# A nanobody against a DUF4326 domain: review of the interface

A proline in a loop stands out from the largely acidic, helical patch where this nanobody is modelled to sit. The target is a DUF4326 domain-containing protein from Methanobacteriaceae, possibly a single domain of it, and the binder is a 123-residue VHH.

Target sequence: MIEIKKYSKYKGPGEYIGRYNYYYKLKASPLKNPFTGPVNEESKLRLVDKFEKYIKSLPEESEQWKEIRRLQRIYKDKGELTLICWCDPLPCHGEVIKSAILGEIHPKE

Starting nanobody: QVQLQESGGGLVQAGGSLRLSCAASGRTSSIKWMGWFRQAPGKEREFVTAILVSTGITNYADSVKGRFTISRDNAKNTAYLQMNSLKPEDTAVYYCAGSKSWLYRTPEDYDYWGQGTQVTVSS

Every structure and verdict here comes from computation, and no affinity has been measured. Numbering runs sequentially along each chain rather than following an antibody scheme.

The loop proline is the target's Pro91, and the binder's Trp33 (CDR1) and Leu52 (CDR2) rest against it. The binder's CDR3 lays Trp102, Leu103 and Tyr104 along the neighbouring helices. Around them, the binder's Lys32 and Arg105 form salt bridges with the target's Glu52 and Glu41 respectively. Each mutant is made from, and compared with, the best design so far, called the baseline.

## 1. Ser30 to Gly and Asp109 to Ser

With Ser30 to Gly and Asp109 to Ser, predicted binding improves. Neither position, in CDR1 and CDR3 respectively, holds a steady contact with the target before or after, so the contacts do not explain the gain. Removing a negative charge might help against an acidic site, but the two effects cannot be separated. Both mutations enter the baseline.

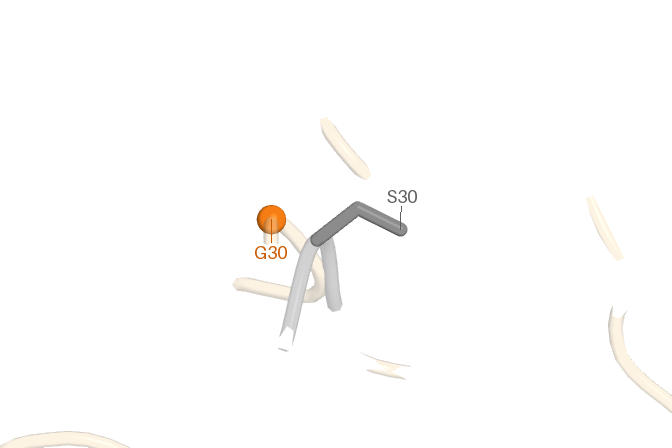
Ser30 to Gly, with no target residue near enough to draw; close-ups show the old side chain in gray, the new one in orange and target residues in blue. In every panel, a dashed line is a polar contact in that particular model; the text goes by what most predictions agree on, which may be fewer bonds.

## 2. Leu52 to Tyr and Leu103 to Tyr

Bearing Leu52 to Tyr and Leu103 to Tyr, the binder is predicted to bind far less strongly. In the baseline, Leu52 meets the target's Pro91, while Leu103 lies against the target's Glu42, Leu45 and Arg46. The mutant cannot be placed reliably on the target. A bulky aromatic ring may not fit at one or both positions, and the pair is dropped.

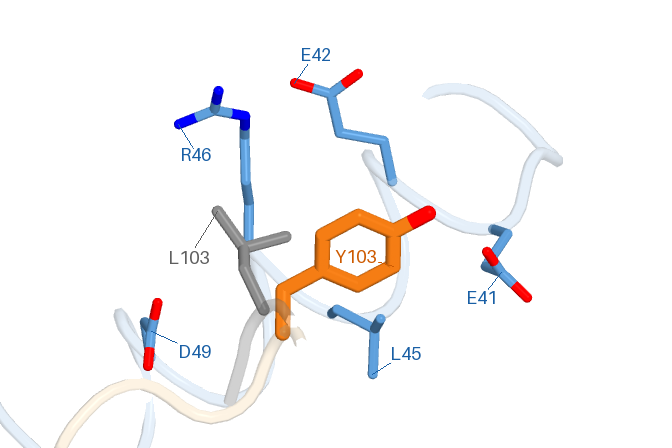
Leu103 to Tyr, laid onto the earlier design's pose, with target Glu41, Glu42, Leu45, Arg46 and Asp49.

## 3. Thr55 to Val and Ser101 to Val

Changing Thr55 to Val and Ser101 to Val probably makes a worse binder, according to the prediction. Position 55 in CDR2 only grazes the target's Glu95 and Lys98 with either side chain. In CDR3, the baseline's Ser101 hydrogen-bonds to the target's Asp49, whereas valine has no hydroxyl and merely brushes it. That lost bond is a plausible cause, though neither mutation is isolated here. The baseline stands.

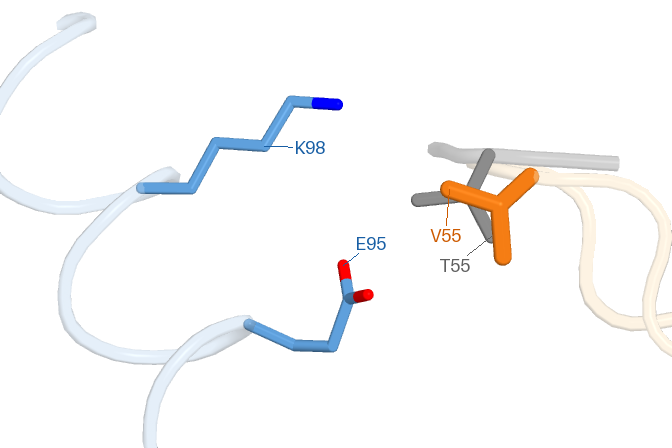
Thr55 to Val, with target Glu95 and Lys98.

## 4. Ser54 to Pro

For Ser54 to Pro, predicted binding deteriorates relative to the baseline. The serine, in CDR2, hydrogen-bonds to the target's Glu95. Proline keeps no steady contact, and the binder adopts a different pose. Proline offers no hydrogen-bond donor and restricts the backbone, either of which could account for the loss. Ser54 stays.

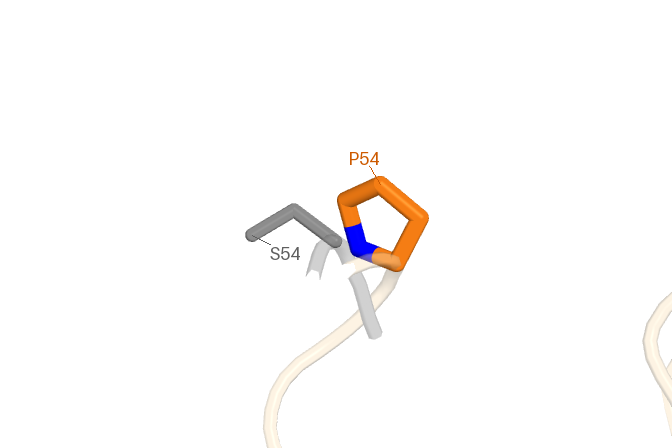
Ser54 to Pro, with the old binder laid onto the new pose and no target residue near enough to draw.

## 5. Ser101 to Gln

Once Ser101 is changed to Gln, the binder is expected to hold the target more loosely. The hydrogen bond to the target's Asp49 gives way to a glancing contact. Glutamine can donate hydrogen bonds, so polarity alone seems insufficient: its amide probably sits too far from the backbone to replace the serine hydroxyl. The mutation is set aside.

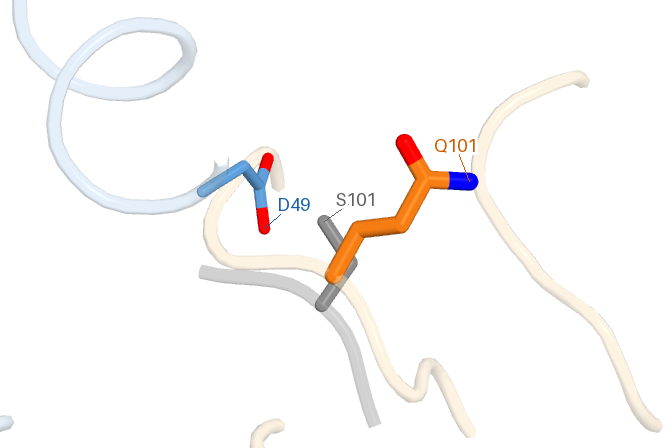
Ser101 to Gln, with target Asp49.

## 6. Tyr104 to Asn

With Tyr104 to Asn, predicted binding weakens sharply. The tyrosine does two jobs, hydrogen-bonding to the target's Glu41 and lying against both Glu41 and Leu45. Asparagine only skims Leu45, and the binder's neighbouring Leu103 loses the target's Glu42. A new contact between the binder's Ile57 and the target's Pro91 does not make up the difference. The shorter side chain appears to lack both the reach and the surface of the ring, and Tyr104 is retained.

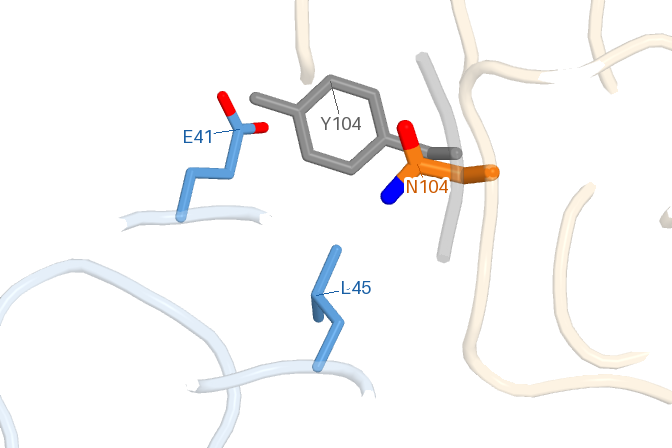
Tyr104 to Asn, with target Glu41 and Leu45.

## 7. Leu103 to Met and Tyr104 to Glu

Carrying Leu103 to Met and Tyr104 to Glu, the binder has a far weaker predicted hold on the target. Methionine keeps the target's Leu45 and Arg46 but loses Glu42. The new glutamate gives up the target's Glu41, which may repel it, and scarcely reaches Leu45.

The disturbance spreads along CDR3. The binder's Ser101 and Trp102 backbone both lose their hydrogen bonds to the target's Asp49, and Trp102 leaves Pro91. The binder's Trp33 and Ile57 pick up the target's Leu45 and Leu90 respectively. Losing the tyrosine could explain much of the drop, as in mutant 6, but the methionine's share is unknown. Neither mutation is kept.

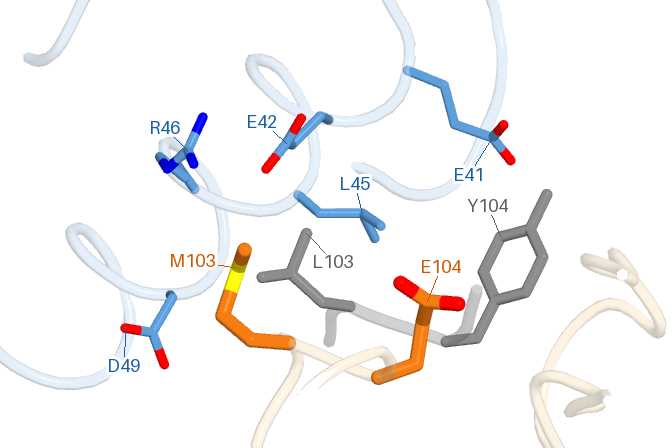
Leu103 to Met and Tyr104 to Glu, with target Glu41, Glu42, Leu45, Arg46 and Asp49.

## 8. Thr55 to Gly

Changing Thr55 to Gly probably yields a better binder, the prediction indicates. The threonine's marginal contacts with the target's Glu95 and Lys98 disappear, and the binder's Leu52 no longer rests on Pro91, so the contacts do not account for the gain. Glycine might let CDR2 turn more comfortably, but that is conjecture. Gly55 joins Gly30 and Ser109 in the baseline.

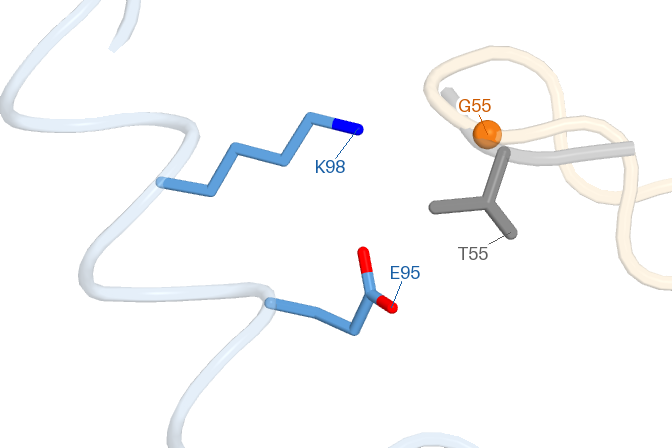
Thr55 to Gly, with target Glu95 and Lys98.

## 9. Gly55 to Asn and Leu103 to Ile

For Gly55 to Asn together with Leu103 to Ile, predicted binding stays about level with the baseline. Asparagine adds a hydrogen bond to the target's Glu95, and the binder's Leu52 returns to Pro91. Isoleucine keeps the target's Leu45 and Arg46 but lets go of Glu42. The mutations may offset each other, or both may be nearly neutral. With no clear gain, the baseline is unchanged.

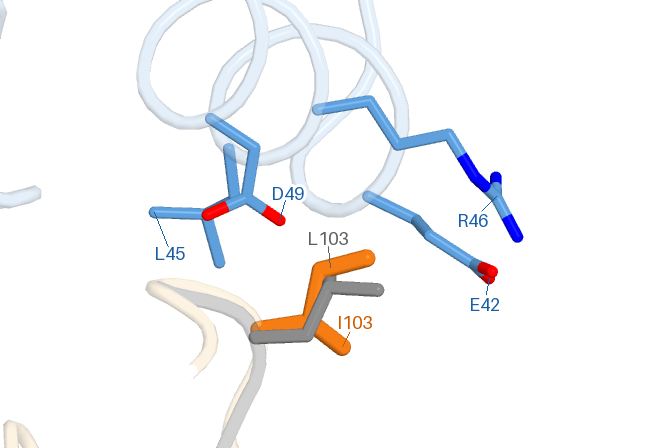
Leu103 to Ile, with target Glu42, Leu45, Arg46 and Asp49.

## 10. Ser101 to Gly and Tyr104 to Ile

Once Ser101 becomes Gly and Tyr104 becomes Ile, the binder is predicted to bind much more loosely. Glycine cannot keep the serine's hydrogen bond to the target's Asp49. Isoleucine loses Glu41 and makes only slight contact with Leu45, suggesting that hydrophobicity alone does not replace the tyrosine. The pose shifts, the binder's Trp33 leaves the target's Pro91, and the Trp102 backbone loses its bond to Asp49. The pair is discarded.

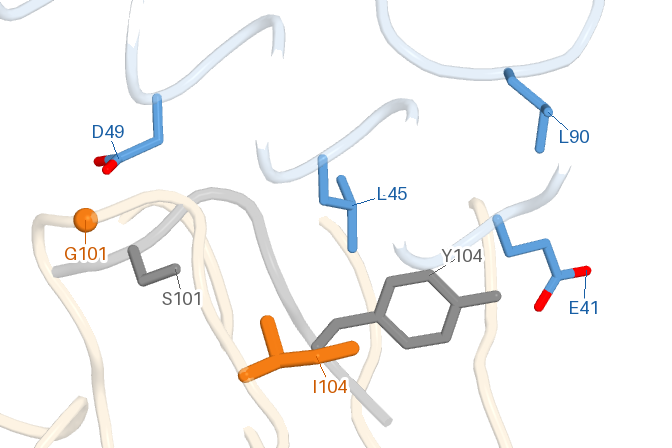
Tyr104 to Ile and Ser101 to Gly, with target Glu41, Leu45, Asp49 and Leu90.

## 11. Leu103 to Arg

With Leu103 to Arg, predicted binding falls steeply. The leucine lies against the target's Glu42, Leu45 and Arg46, while the arginine mutant finds no dependable pose. A positive charge can look attractive beside so many acids, but here it would neighbour the target's own Arg46 and replace a compact nonpolar contact. Either could be the problem, and Leu103 stays.

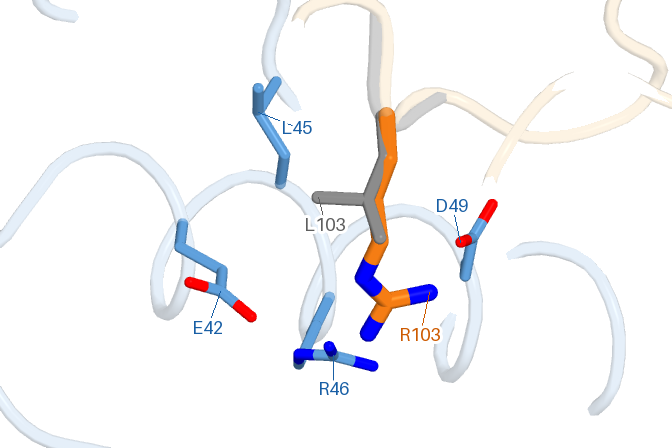
Leu103 to Arg, laid onto the earlier design's pose, with target Glu42, Leu45, Arg46 and Asp49.

## 12. Trp102 to Ile

Bearing Trp102 to Ile, the binder is expected to bind far less strongly. The tryptophan spans the target's Val48, Asp49, Pro91, Glu95 and Val96, hydrogen-bonds to Glu52, and bonds to Asp49 through its backbone. Isoleucine, in a different pose, keeps only Val48, Pro91 and Glu95, and both hydrogen bonds vanish. The broad indole ring and its NH donor appear to anchor the interface in a way this smaller side chain cannot. Trp102 is retained.

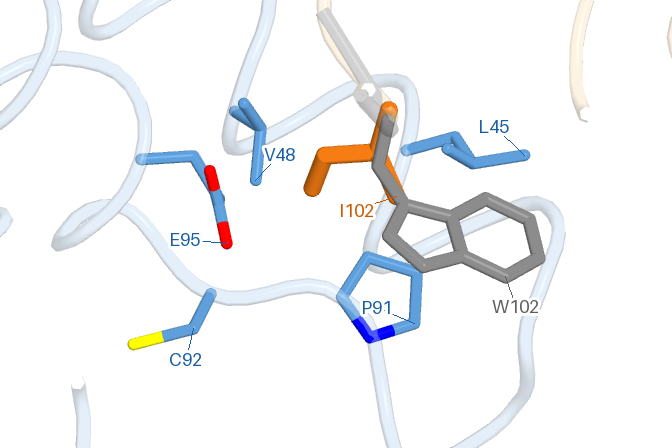
Trp102 to Ile, with the old binder laid onto the new pose, showing target Leu45, Val48, Pro91, Cys92 and Glu95.

## 13. Ser101 to Gly

On its own, Ser101 to Gly probably gives a worse binder in the model. The hydrogen bond to the target's Asp49 is lost, nothing replaces it, and the pose shifts. The drop is smaller than in mutant 10, which points to Tyr104 to Ile as the source of the extra loss there. The serine stays.

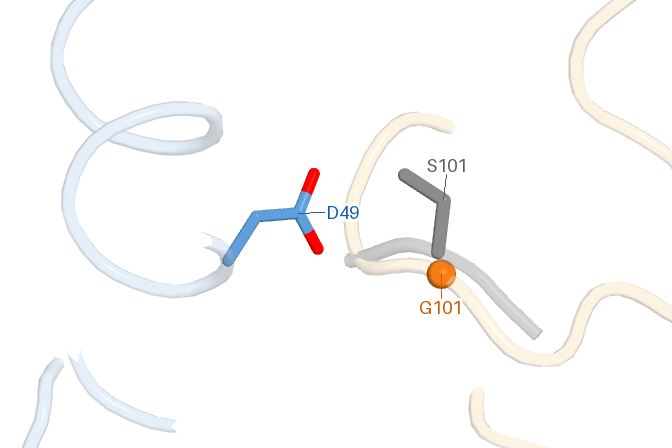
Ser101 to Gly, with target Asp49.

## 14. Ser101 to Arg

For Ser101 to Arg, computed binding declines from the baseline. Arginine could in principle form a salt bridge with the target's Asp49, yet it only brushes that residue, and the serine's hydrogen bond is gone. As with glutamine, the donor seems to be at the wrong distance. The mutation is not kept.

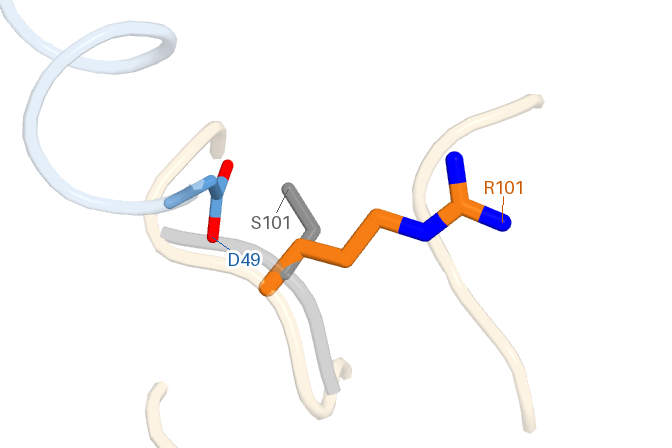
Ser101 to Arg, with target Asp49.

## 15. Gly55 to Ser and Leu103 to Gln

Once Gly55 is changed to Ser and Leu103 to Gln, predicted binding is much looser. Gly55 has no steady target contact to lose, whereas Leu103 covers the target's Glu42, Leu45 and Arg46. The mutant has no reliable placement on the target. A polar residue at 103 is the likelier cause, given the arginine result, but the serine is not cleared. Both are dropped.

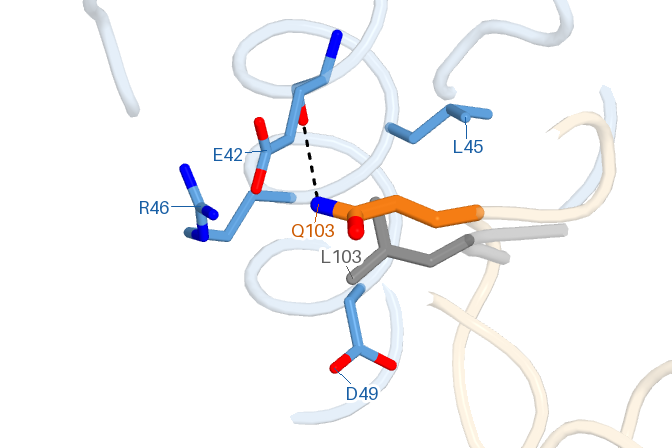
Leu103 to Gln, with target Glu42, Leu45, Arg46 and Asp49.

## 16. Ile57 to Thr and Ser101 to Leu

With Ile57 to Thr and Ser101 to Leu, predicted binding weakens. In this baseline, Ile57 of CDR2 rests against the target's Pro91, but the smaller, more polar threonine only grazes Pro89. Leucine presses against the target's Asp49 without the serine's hydrogen bond. Either loss could contribute, and the baseline stands.

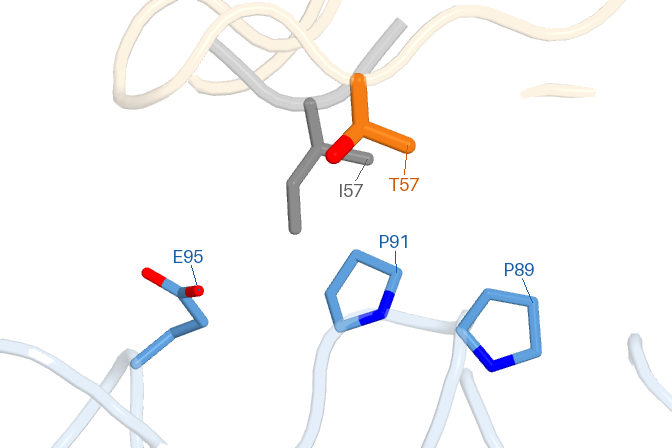
Ile57 to Thr, with target Pro89, Pro91 and Glu95.

## The best design

The best design is mutant 8, which carries Ser30 to Gly, Thr55 to Gly and Asp109 to Ser.

Final nanobody: QVQLQESGGGLVQAGGSLRLSCAASGRTSGIKWMGWFRQAPGKEREFVTAILVSGGITNYADSVKGRFTISRDNAKNTAYLQMNSLKPEDTAVYYCAGSKSWLYRTPESYDYWGQGTQVTVSS

Its predicted binding is far better than that of the starting design, although confidence in the modelled interface is only moderate. None of the three new residues makes steady contact with the target, so their benefit is presumably indirect.

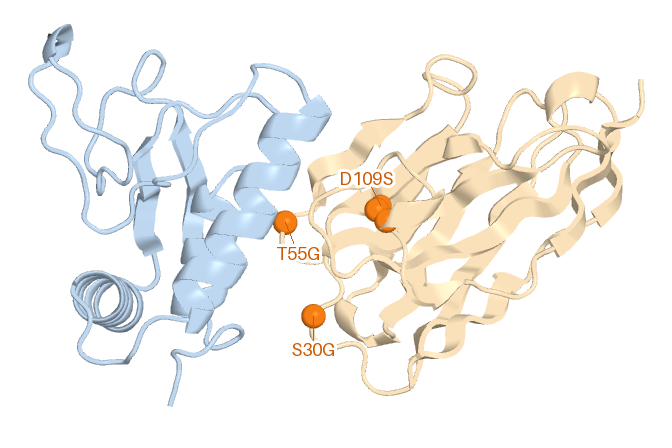
The final complex, with the target in pale blue, the binder in pale orange and the side chains that differ from the start as orange spheres.

## What this target wants

The predictions favor an intact CDR3 run from Ser101 to Tyr104. Position 101 suits a short hydroxyl donor for the target's Asp49, since every replacement tried loses that bond and fares worse. Position 102 suits tryptophan, which covers the surface from the target's Val48 to Pro91 and Val96 and hydrogen-bonds to Glu52. Position 103 suits a medium-sized aliphatic side chain against the target's Leu45 and Arg46: leucine, or possibly isoleucine, tested only in a pair. Position 104 suits tyrosine, with its ring on the target's Leu45 and a hydrogen bond to Glu41.

Around that core, the favored model sets the binder's Trp33 and Ile57 against the target's Pro91, and pairs the binder's Lys32 and Arg105 with the target's Glu52 and Glu41. Of these, only Ile57 is mutated, and never alone. Away from the core, glycine is preferred to threonine at 55, and Gly30 and Ser109 help as a pair.

The predictions argue against proline at 54, a smaller side chain at 102 or 104, and arginine at 101 or 103, however acidic the site looks. Tyrosine and glutamine at 103 are also suspect, though each is seen only alongside another mutation.